Shaping a minibinder against a DUF2867 protein

The target is a DUF2867 domain-containing protein from Actinomycetota. Its sequence, which may cover just one domain, is: MEQLSYIDEHVIRIDAPPSRVWDGLRHYVDGFLRSAEHNALGFLLGARPRAGFAIGGVDPEMQLTLTGQHRFSRYELVFELAEARDGGTQLRAQTYADFPGLRGRIYRALVIGTRGHVVATNHILHSVKRQIVGKH

The binding site is mostly helical, with a few strand and loop residues, and mixes nonpolar and polar side chains. The starting minibinder has 76 residues and three helices: MSKKKKLLTILLILLIALSPYNPVIDDVKKEFEEEYRRRKEESGGSPSGGSEEDIEEYLDAFLEYFLRFWRKYWNQ

Here is the predicted structure of the unmutated complex.
């Protein structure tokens, strides 16, 4: 077990088979990581990688793991795909993180109080869904 | 004004709270800039970074967009 604690998970259902959801997830992640490579906030916070995340593990059509760290936190975002009973796919995003030291504990309190993690994770899940099914 | 300083402080706090998610921040910025450019074109204006009033207008618009983004996902 890595030293990162489980934080929470969020789930969305997508009306597509796992293979399409996987392709959409990979396309979304690859694209936005590339576009965020020179983000100034990430640089100022000491993010490694500068895009905030890097791909840390790939189990095709089943799991994609993103990892990263910055000055106040080490973190991992795990996407899992599962077939739904109705032929769609459940896309689950699980978050693991630690917040070392006093600075980390203060940062954690800020993130929880603003629900920043929840906002970000839900944005990602809905963005992947829109990319796959084209909702407008 | 003191109100503007408070709003900028709120924006900074929210950006720091999203900091593990730099790609999300970039998505939101890109989405905002597309909407802002479209609105400026519809109103007959052109993009400009040359005046303090234009910069202030841009920052106010971004803050409003960012708070709407935050509220959108706050309750799921």
């Amino acid at each position: 077990m890595e030293q990162l604690s489980y934080i929470d998970e969020h789930v969305i259902r997508i009306d597509a088979p796992p293979s399409r959801v996987w392709d959409g997830l990979r396309h979304y992640v690859d694209g936005f990581l590339r576009s965020a490579e020179h983000n100034a906030l990430g640089f100022l916070l000491g993010a490694r990688p500068r895009a905030g995340f890097a791909i840390g593990g790939v189990d095709p059509e089943m799991q994609l793991t993103l990892t990263g760290q910055h000055r106040f936190s080490r973190y991992e975002l795990v996407f899992e795909l599962a077939e739904a009973r109705d032929g769609g796919t459940q896309l689950r995003a699980q978050t693991y993180a630690d917040f070392p030291g006093l600075r980390g504990r203060i940062y954690r309190a800020l993130v929880i109080g603003t629900r920043g993690h929840v906002v970000a994770t839900n944005h990602i899940l809905h963005s992947v869904k829109r990319q796959i099914v084209g909702k407008h | 004004m003191s109100k503007k300083k408070k709003l900028l402080t709120i924006l900074l706090i929210l950006l720091i709270a999203l900091s593990p998610y730099n790609p999300v921040i970039d998505d939101v910025k890109k989405e905002f800039e597309e909407e802002y450019r479209r609105r400026k074109e519809e109103s007959g204006g052109s993009p400009s970074g040359g005046s303090e009033e234009d910069i202030e207008e841009y920052l106010d618009a971004f803050l409003e967009y960012f708070l709407r983004f935050w509220r959108k996902y706050w309750n799921q």

All structures and outcomes here are computed, so every verdict on binding is a prediction and none is a measurement. Each design is compared with the baseline, the best design so far. Mutations are always in the binder, and the target's residues are marked as such.

What does Phe69→Tyr do in helix 3, where the phenylalanine rests on target Val119 and His123? Predicted binding is weaker, and the baseline stays. The binder can no longer be placed reliably. Only a hydroxyl has been added, which suggests that this spot prefers a nonpolar side chain.

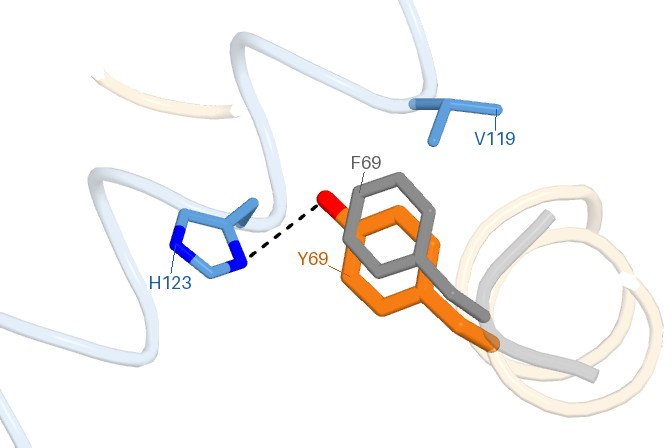
Phe69→Tyr beside target Val119 and His123, with the old side chain gray, the new one orange and target residues blue. These views use one predicted model apiece and draw its polar contacts as dashes; some don't hold up in repeat predictions, and the text doesn't count them.

Binder Asn22, at the start of helix 2, touches target Asn39 and hydrogen-bonds to the backbone of target Arg50. How does Asn22→Gly fare? It is computed to be favorable and becomes the baseline. Glycine only grazes target Asn39, but helix 1 resettles: binder Ala17 takes over from Ile16 a backbone hydrogen bond to target Tyr107, and binder Leu18 meets target Val111. Glycine's flexibility may allow this adjustment.

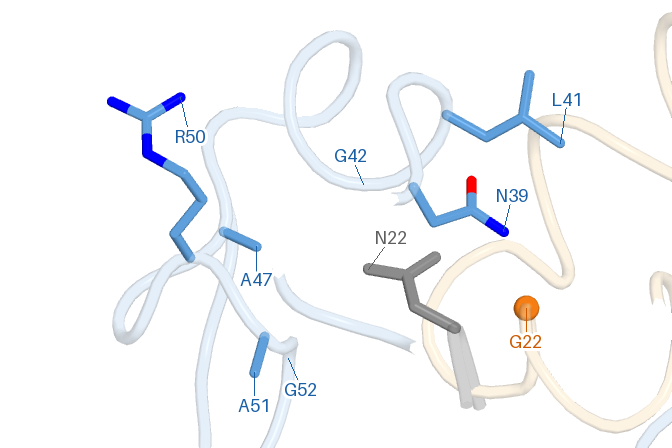
Asn22→Gly with target Asn39, Leu41 and Arg50.

What about Leu15→Ile + Tyr21→Leu + Pro23→Gly? In helix 1, Leu15 brushes target Leu41. In the following loop, Tyr21 hydrogen-bonds to target His117 and lies against Ala120 and Ile124, while Pro23 in helix 2 touches target Phe32, Ser35 and Ala36. Predicted binding is stronger, and all three mutations are carried forward. Ile15 now reaches target Leu110 and Thr114, and Leu21 nestles among target Phe32, Phe53, Ala120, Thr121 and Ile124, while Gly23 makes little contact. Better nonpolar packing may outweigh the lost hydrogen bond, though no one mutation can take the credit.

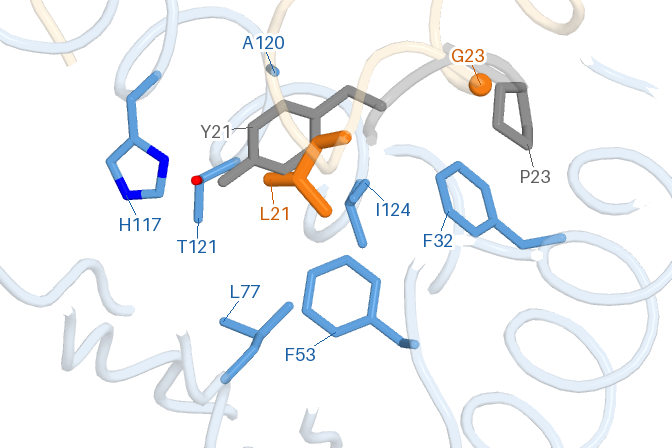
Tyr21→Leu + Pro23→Gly with target Phe32, Phe53, His117 and Ile124.

How does Pro20→Gly + Leu21→Phe + Asp26→Asn + Gly45→Glu compare? Loop residue Pro20 sits against target Phe53 and Tyr75, Leu21 occupies its largely nonpolar pocket, Asp26 in helix 2 hydrogen-bonds to target Ser35, and Gly45 has no lasting contact. The design is strongly disfavored by the calculation and is dropped. Gly20 merely skims the surface, and Phe21 reaches target Leu77 and His117 but leaves Phe32 and Thr121. Asn26 still bonds to target Ser35, and Glu45 stays free. Losing proline's packing and rigidity is one plausible cause.

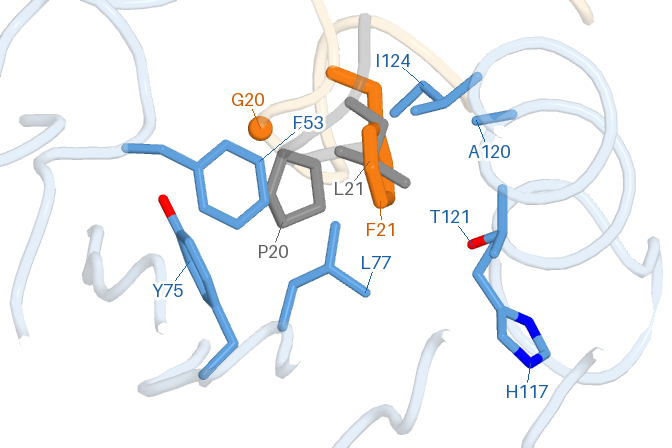
Leu21→Phe + Pro20→Gly with target Phe53, Tyr75, Leu77 and His117.

Binder Val28 in helix 2 leans on target His123. What follows from Val28→Leu? It is computed to be unfavorable, so valine stays. Leucine finds no steady partner, and helix 3 loses contacts with target Arg115, Val119 and Asn122. The longer side chain may disturb how the binder's helices sit together.

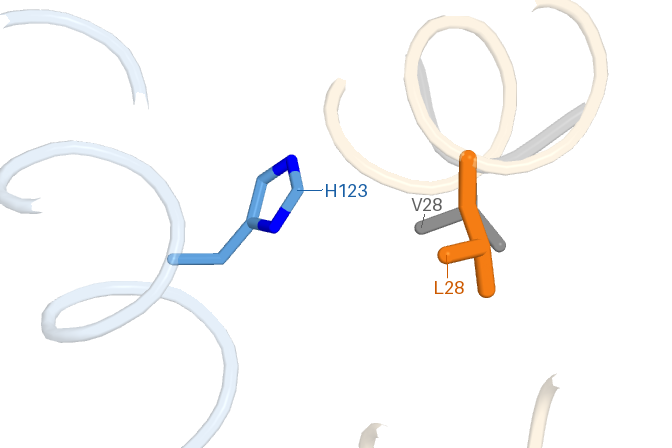
Val28→Leu beside target His123.

What happens with Pro20→His + Asp27→Ala + Tyr73→Ile? Pro20 touches target Phe53 and Tyr75, Asp27 hydrogen-bonds to target Tyr28, and Tyr73 in helix 3 lies along target Val119, Asn122, His123 and His126. The combination is predicted to be severely damaging and is set aside. No dependable bound arrangement emerges, so the loss cannot be traced to a particular contact.

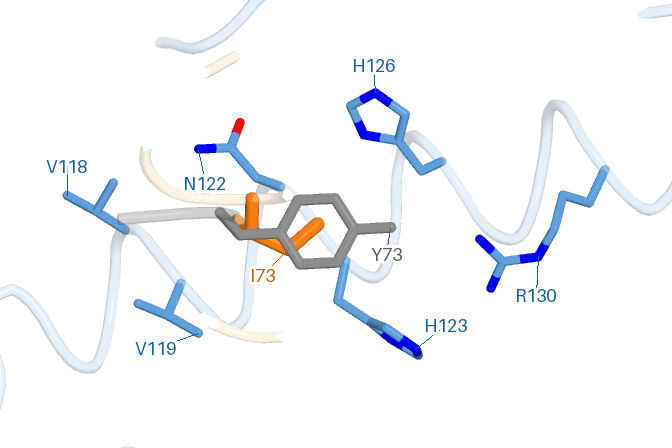
Tyr73→Ile, laid onto the baseline's pose, with target Val119, Asn122, His123 and His126.

Where does Ile15→Leu + Leu18→Ala + Leu21→Tyr + Arg39→Lys lead? Ile15 touches target Leu110 and Thr114, Leu18 touches target Leu45 and bonds through its backbone to target Tyr107, Leu21 sits in its pocket, and binder Arg39 is off the interface. Predicted binding is much weaker, and the baseline holds. Leu15 keeps its partners and Tyr21 regains the bond to target His117, but Ala18 trades both its contacts for target Leu41. The shorter side chain at 18 and the polar ring at 21 may both contribute.

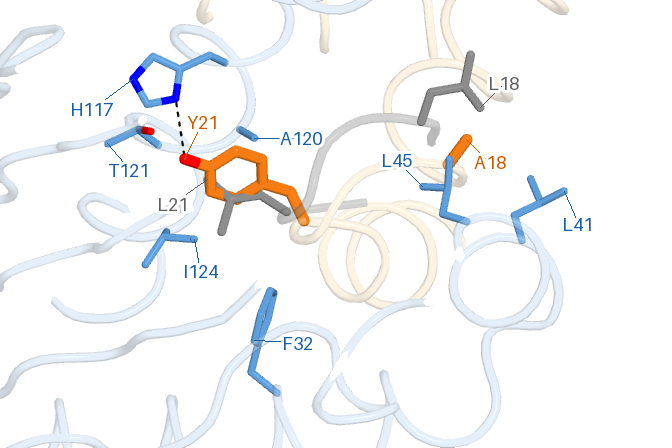
Leu21→Tyr + Leu18→Ala with target Leu41, Leu45, His117 and Ile124.

Binder Ala17 and Gly22 lightly touch target Leu41 and Asn39, respectively, on either side of the pocketed Leu21. What does Ala17→Phe + Leu21→Phe + Gly22→Ala bring? It is computed to be highly unfavorable and is not kept. Phe17 finds no stable partner, Phe21 lacks leucine's contacts with target Phe32 and Thr121, and Ala22 meets target Ala36 and Asn39. Binder Ile15 and Ile16 lose their packing, suggesting that the added bulk displaces helix 1.

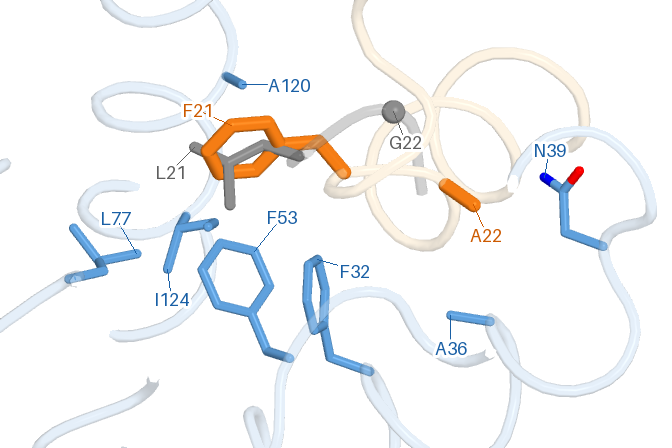
Leu21→Phe + Gly22→Ala with target Phe32, Ala36, Asn39 and Phe53.

What is the effect of Trp74→Gln in helix 3, where tryptophan lies on target Arg115 and Val119 and makes a backbone hydrogen bond to that arginine? The mutation is predicted to be advantageous and joins the baseline. Glutamine keeps the bond without the packing, and binder Leu18 gains contact with target Leu41. The large ring seems dispensable, but the contacts do not clearly explain the gain.

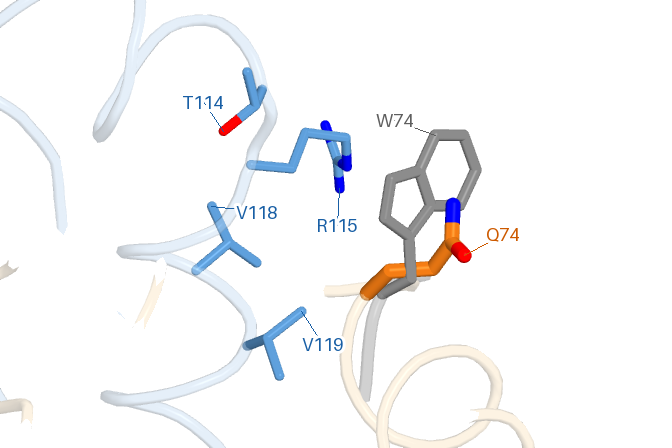
Trp74→Gln with target Thr114, Arg115, Val118 and Val119.

How does Gly23→Ile + Val28→Gln + Glu31→Gly + Tyr73→Asn turn out? Gly23 grazes target Phe32 and Asn39, and the other three all contact target His123. Glu31 also forms a salt bridge with target Arg130, to which Tyr73 hydrogen-bonds. The calculation heavily disfavors this design, and it is discarded. The binder has no reliable placement, perhaps because so many partners of one target helix change together.

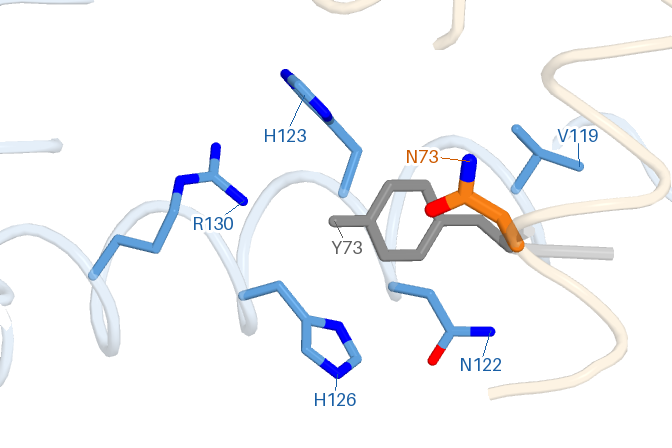
Tyr73→Asn with target Asn122, His123, His126 and Arg130.

What comes of Leu12→Lys + Asp26→Asn + Ser48→Glu + Phe69→Met? Leu12 and Ser48 have no regular target partner, Asp26 bonds to target Ser35, and Phe69 rests on target Val119 and His123. This design is favored by the calculation and becomes the baseline. Asn26 and Met69 preserve those contacts, while Lys12 and Glu48 remain off the interface. Binder Lys72 is no longer close to target Arg130, so reduced charge repulsion may help, though the responsible mutation is unknown.

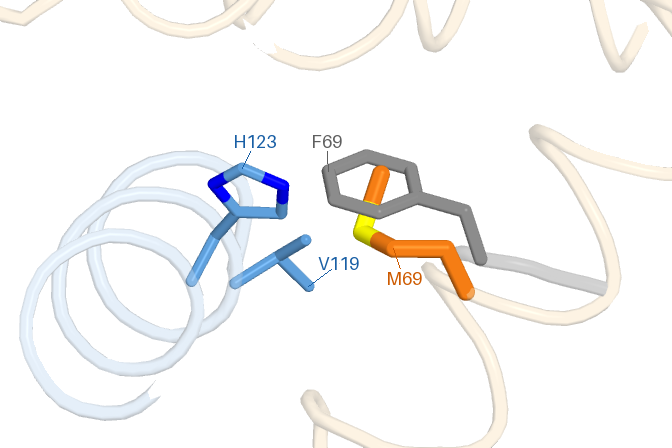
Phe69→Met beside target Val119 and His123.

Binder Asn26 and Asp27 hydrogen-bond to target Ser35 and Tyr28, respectively, and the backbone of terminal Gln76 bonds to target His10. What does Asn26→Asp + Asp27→Ile + Gln76→Asn change? It is predicted to be tolerated, with about equal binding, and the baseline is retained. Asp26 bonds to target Asn39, Ile27 lies against target Tyr28, Phe32 and His123, and Asn76 makes only faint contact. New packing may offset the lost hydrogen bonds.

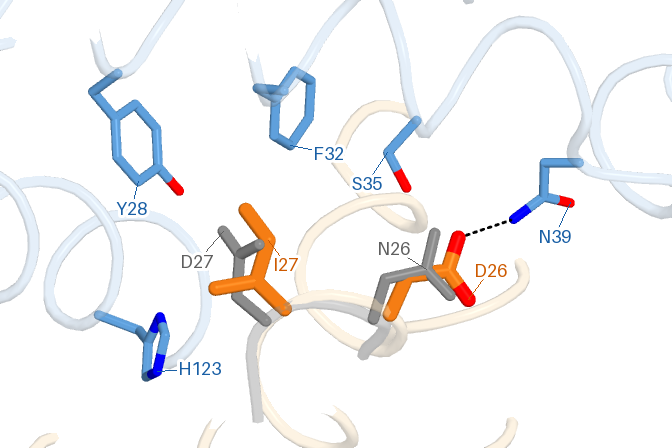
Asp27→Ile + Asn26→Asp with target Tyr28, Phe32, Ser35, Asn39 and His123.

What about Ser19→Val + Pro20→Trp + Trp70→Gln? In the loop, Ser19 touches target Val111 and Pro20 touches target Phe53 and Tyr75. In helix 3, Trp70 covers target Arg115, Gly116 and Val119. Predicted binding is far weaker, and none of the mutations is kept. The complex is too uncertain to read contacts from, but crowding the loop and removing tryptophan's broad face are both possible causes.

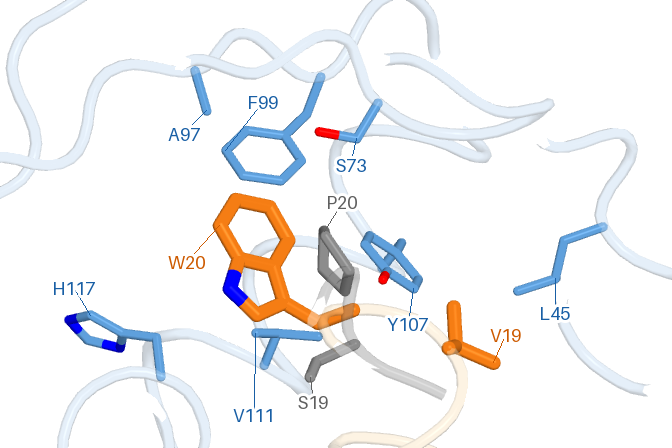
Pro20→Trp + Ser19→Val with target Leu45, Tyr107, Val111 and His117.

How does Ile16→Tyr + Glu31→Asn + Tyr73→Leu + Gln74→Trp perform? Ile16 touches target Gly116 and Val119, Glu31 pairs with target His123 and Arg130, Tyr73 lies along the same target helix, and Gln74 bonds to target Arg115. The set is computed to be very unfavorable, leaving the baseline in place. Tyr16 meets target Val119 and Ala120, Leu73 retains tyrosine's contacts, and Trp74 rests on target Arg115. However, Asn31 loses both the salt bridge and the hydrogen bond, and binder Val28 and Met69 leave target His123. Loosening around that histidine may explain the result.

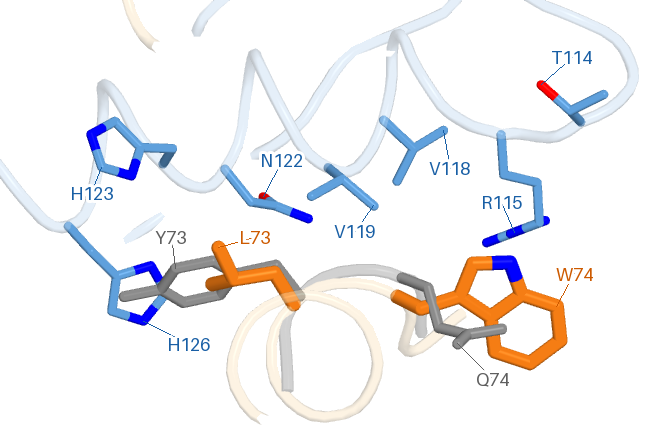
Tyr73→Leu + Gln74→Trp with target Arg115, Val119, His123 and His126.

What results from Ile16→Lys + Ser19→Thr + Glu31→Ser? Ile16 sits on target Gly116 and Val119, Ser19 on target Val111, and Glu31 links target His123 and Arg130. The design is predicted to be highly damaging and is dropped. No trustworthy pose is found. A charge on a nonpolar patch, a branched residue in the loop and the missing salt bridge could each play a part.

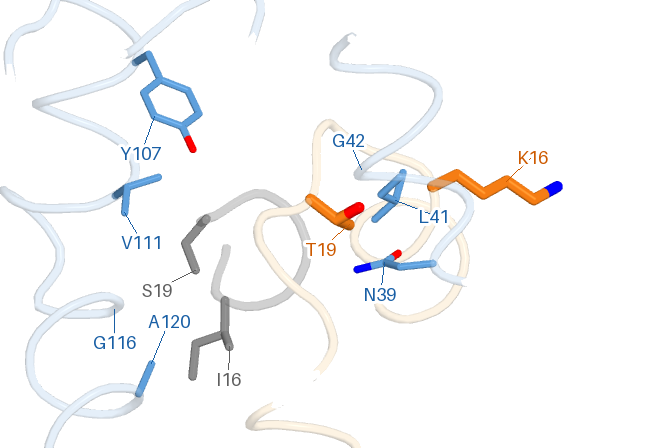
Ser19→Thr + Ile16→Lys, laid onto the baseline's pose, with target Tyr107, Val111 and Gly116.

Binder Ser19 touches target Val111, while binder Met69 and Trp70 share target Val119. How does Ser19→Lys + Met69→Leu + Trp70→Asn fare? It is strongly disfavored by the calculation and is not adopted. The binder's position is again uncertain. A long charged residue may not suit the loop, and asparagine probably cannot cover the surface that tryptophan does.

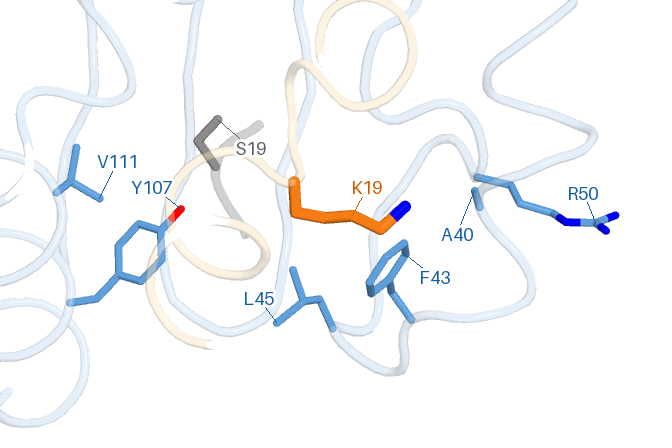
Ser19→Lys with target Leu45, Arg50, Tyr107 and Val111.

What does Leu21→Gly do alone, with the leucine now touching target Phe53, Ala120 and Ile124? Predicted binding is weaker, so leucine stays. Glycine scarcely reaches the pocket, and binder Val24 loses contact with target His123. This supports the idea that filling the pocket matters.

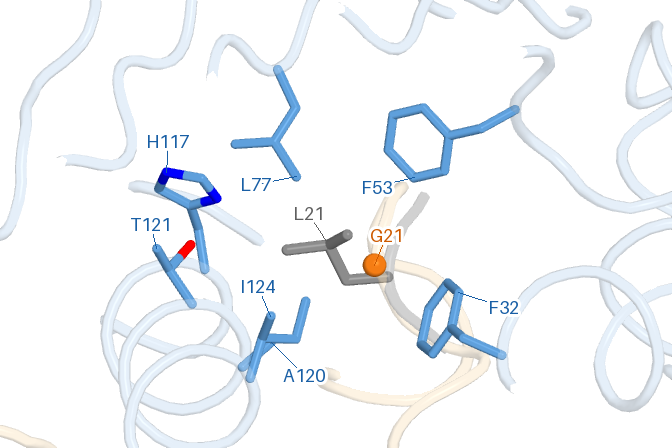
Leu21→Gly with target Phe32, Phe53, Ala120 and Ile124.

The best design overall carries Leu12→Lys + Leu15→Ile + Tyr21→Leu + Asn22→Gly + Pro23→Gly + Asp26→Asn + Ser48→Glu + Phe69→Met + Trp74→Gln. Its interface is confidently modelled, and its predicted binding is far stronger than at the start: MSKKKKLLTILKILIIALSPLGGVINDVKKEFEEEYRRRKEESGGSPEGGSEEDIEEYLDAFLEYFLRMWRKYQNQ

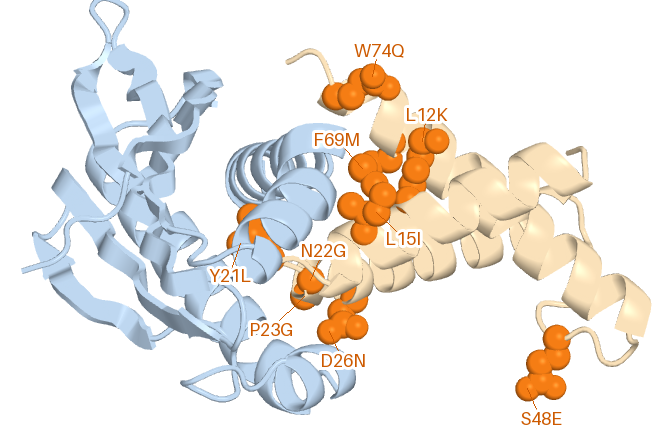
The whole final complex, with the target pale blue, the binder pale orange and side chains that differ from the start as orange spheres.

The predictions favor a binder that covers the target's nonpolar patches with moderately sized side chains. Binder Ile15, Ile16 and Leu18 do this from helix 1, while Pro20, Leu21 and Val24 cover the region around target Phe53, Ala120 and Ile124. In the binder, single mutations support leucine over glycine at 21, glycine over asparagine at 22, valine over leucine at 28 and glutamine over tryptophan at 74. Along target Val119 and His123, the favored designs have phenylalanine or methionine at binder position 69 and aromatic rings at 70 and 73, with binder Glu31 pairing with target Arg130.

The predictions argue against tyrosine at binder position 69 and against emptying the pocket at 21. They also disfavor designs that exchange Leu21 for an aromatic residue or replace binder Ser19, Pro20, Glu31, Trp70 or Tyr73, although that evidence comes only from combined mutations. Binder positions 26, 27 and 76 appear more forgiving, with either a hydrogen bond or nonpolar packing accepted at 27.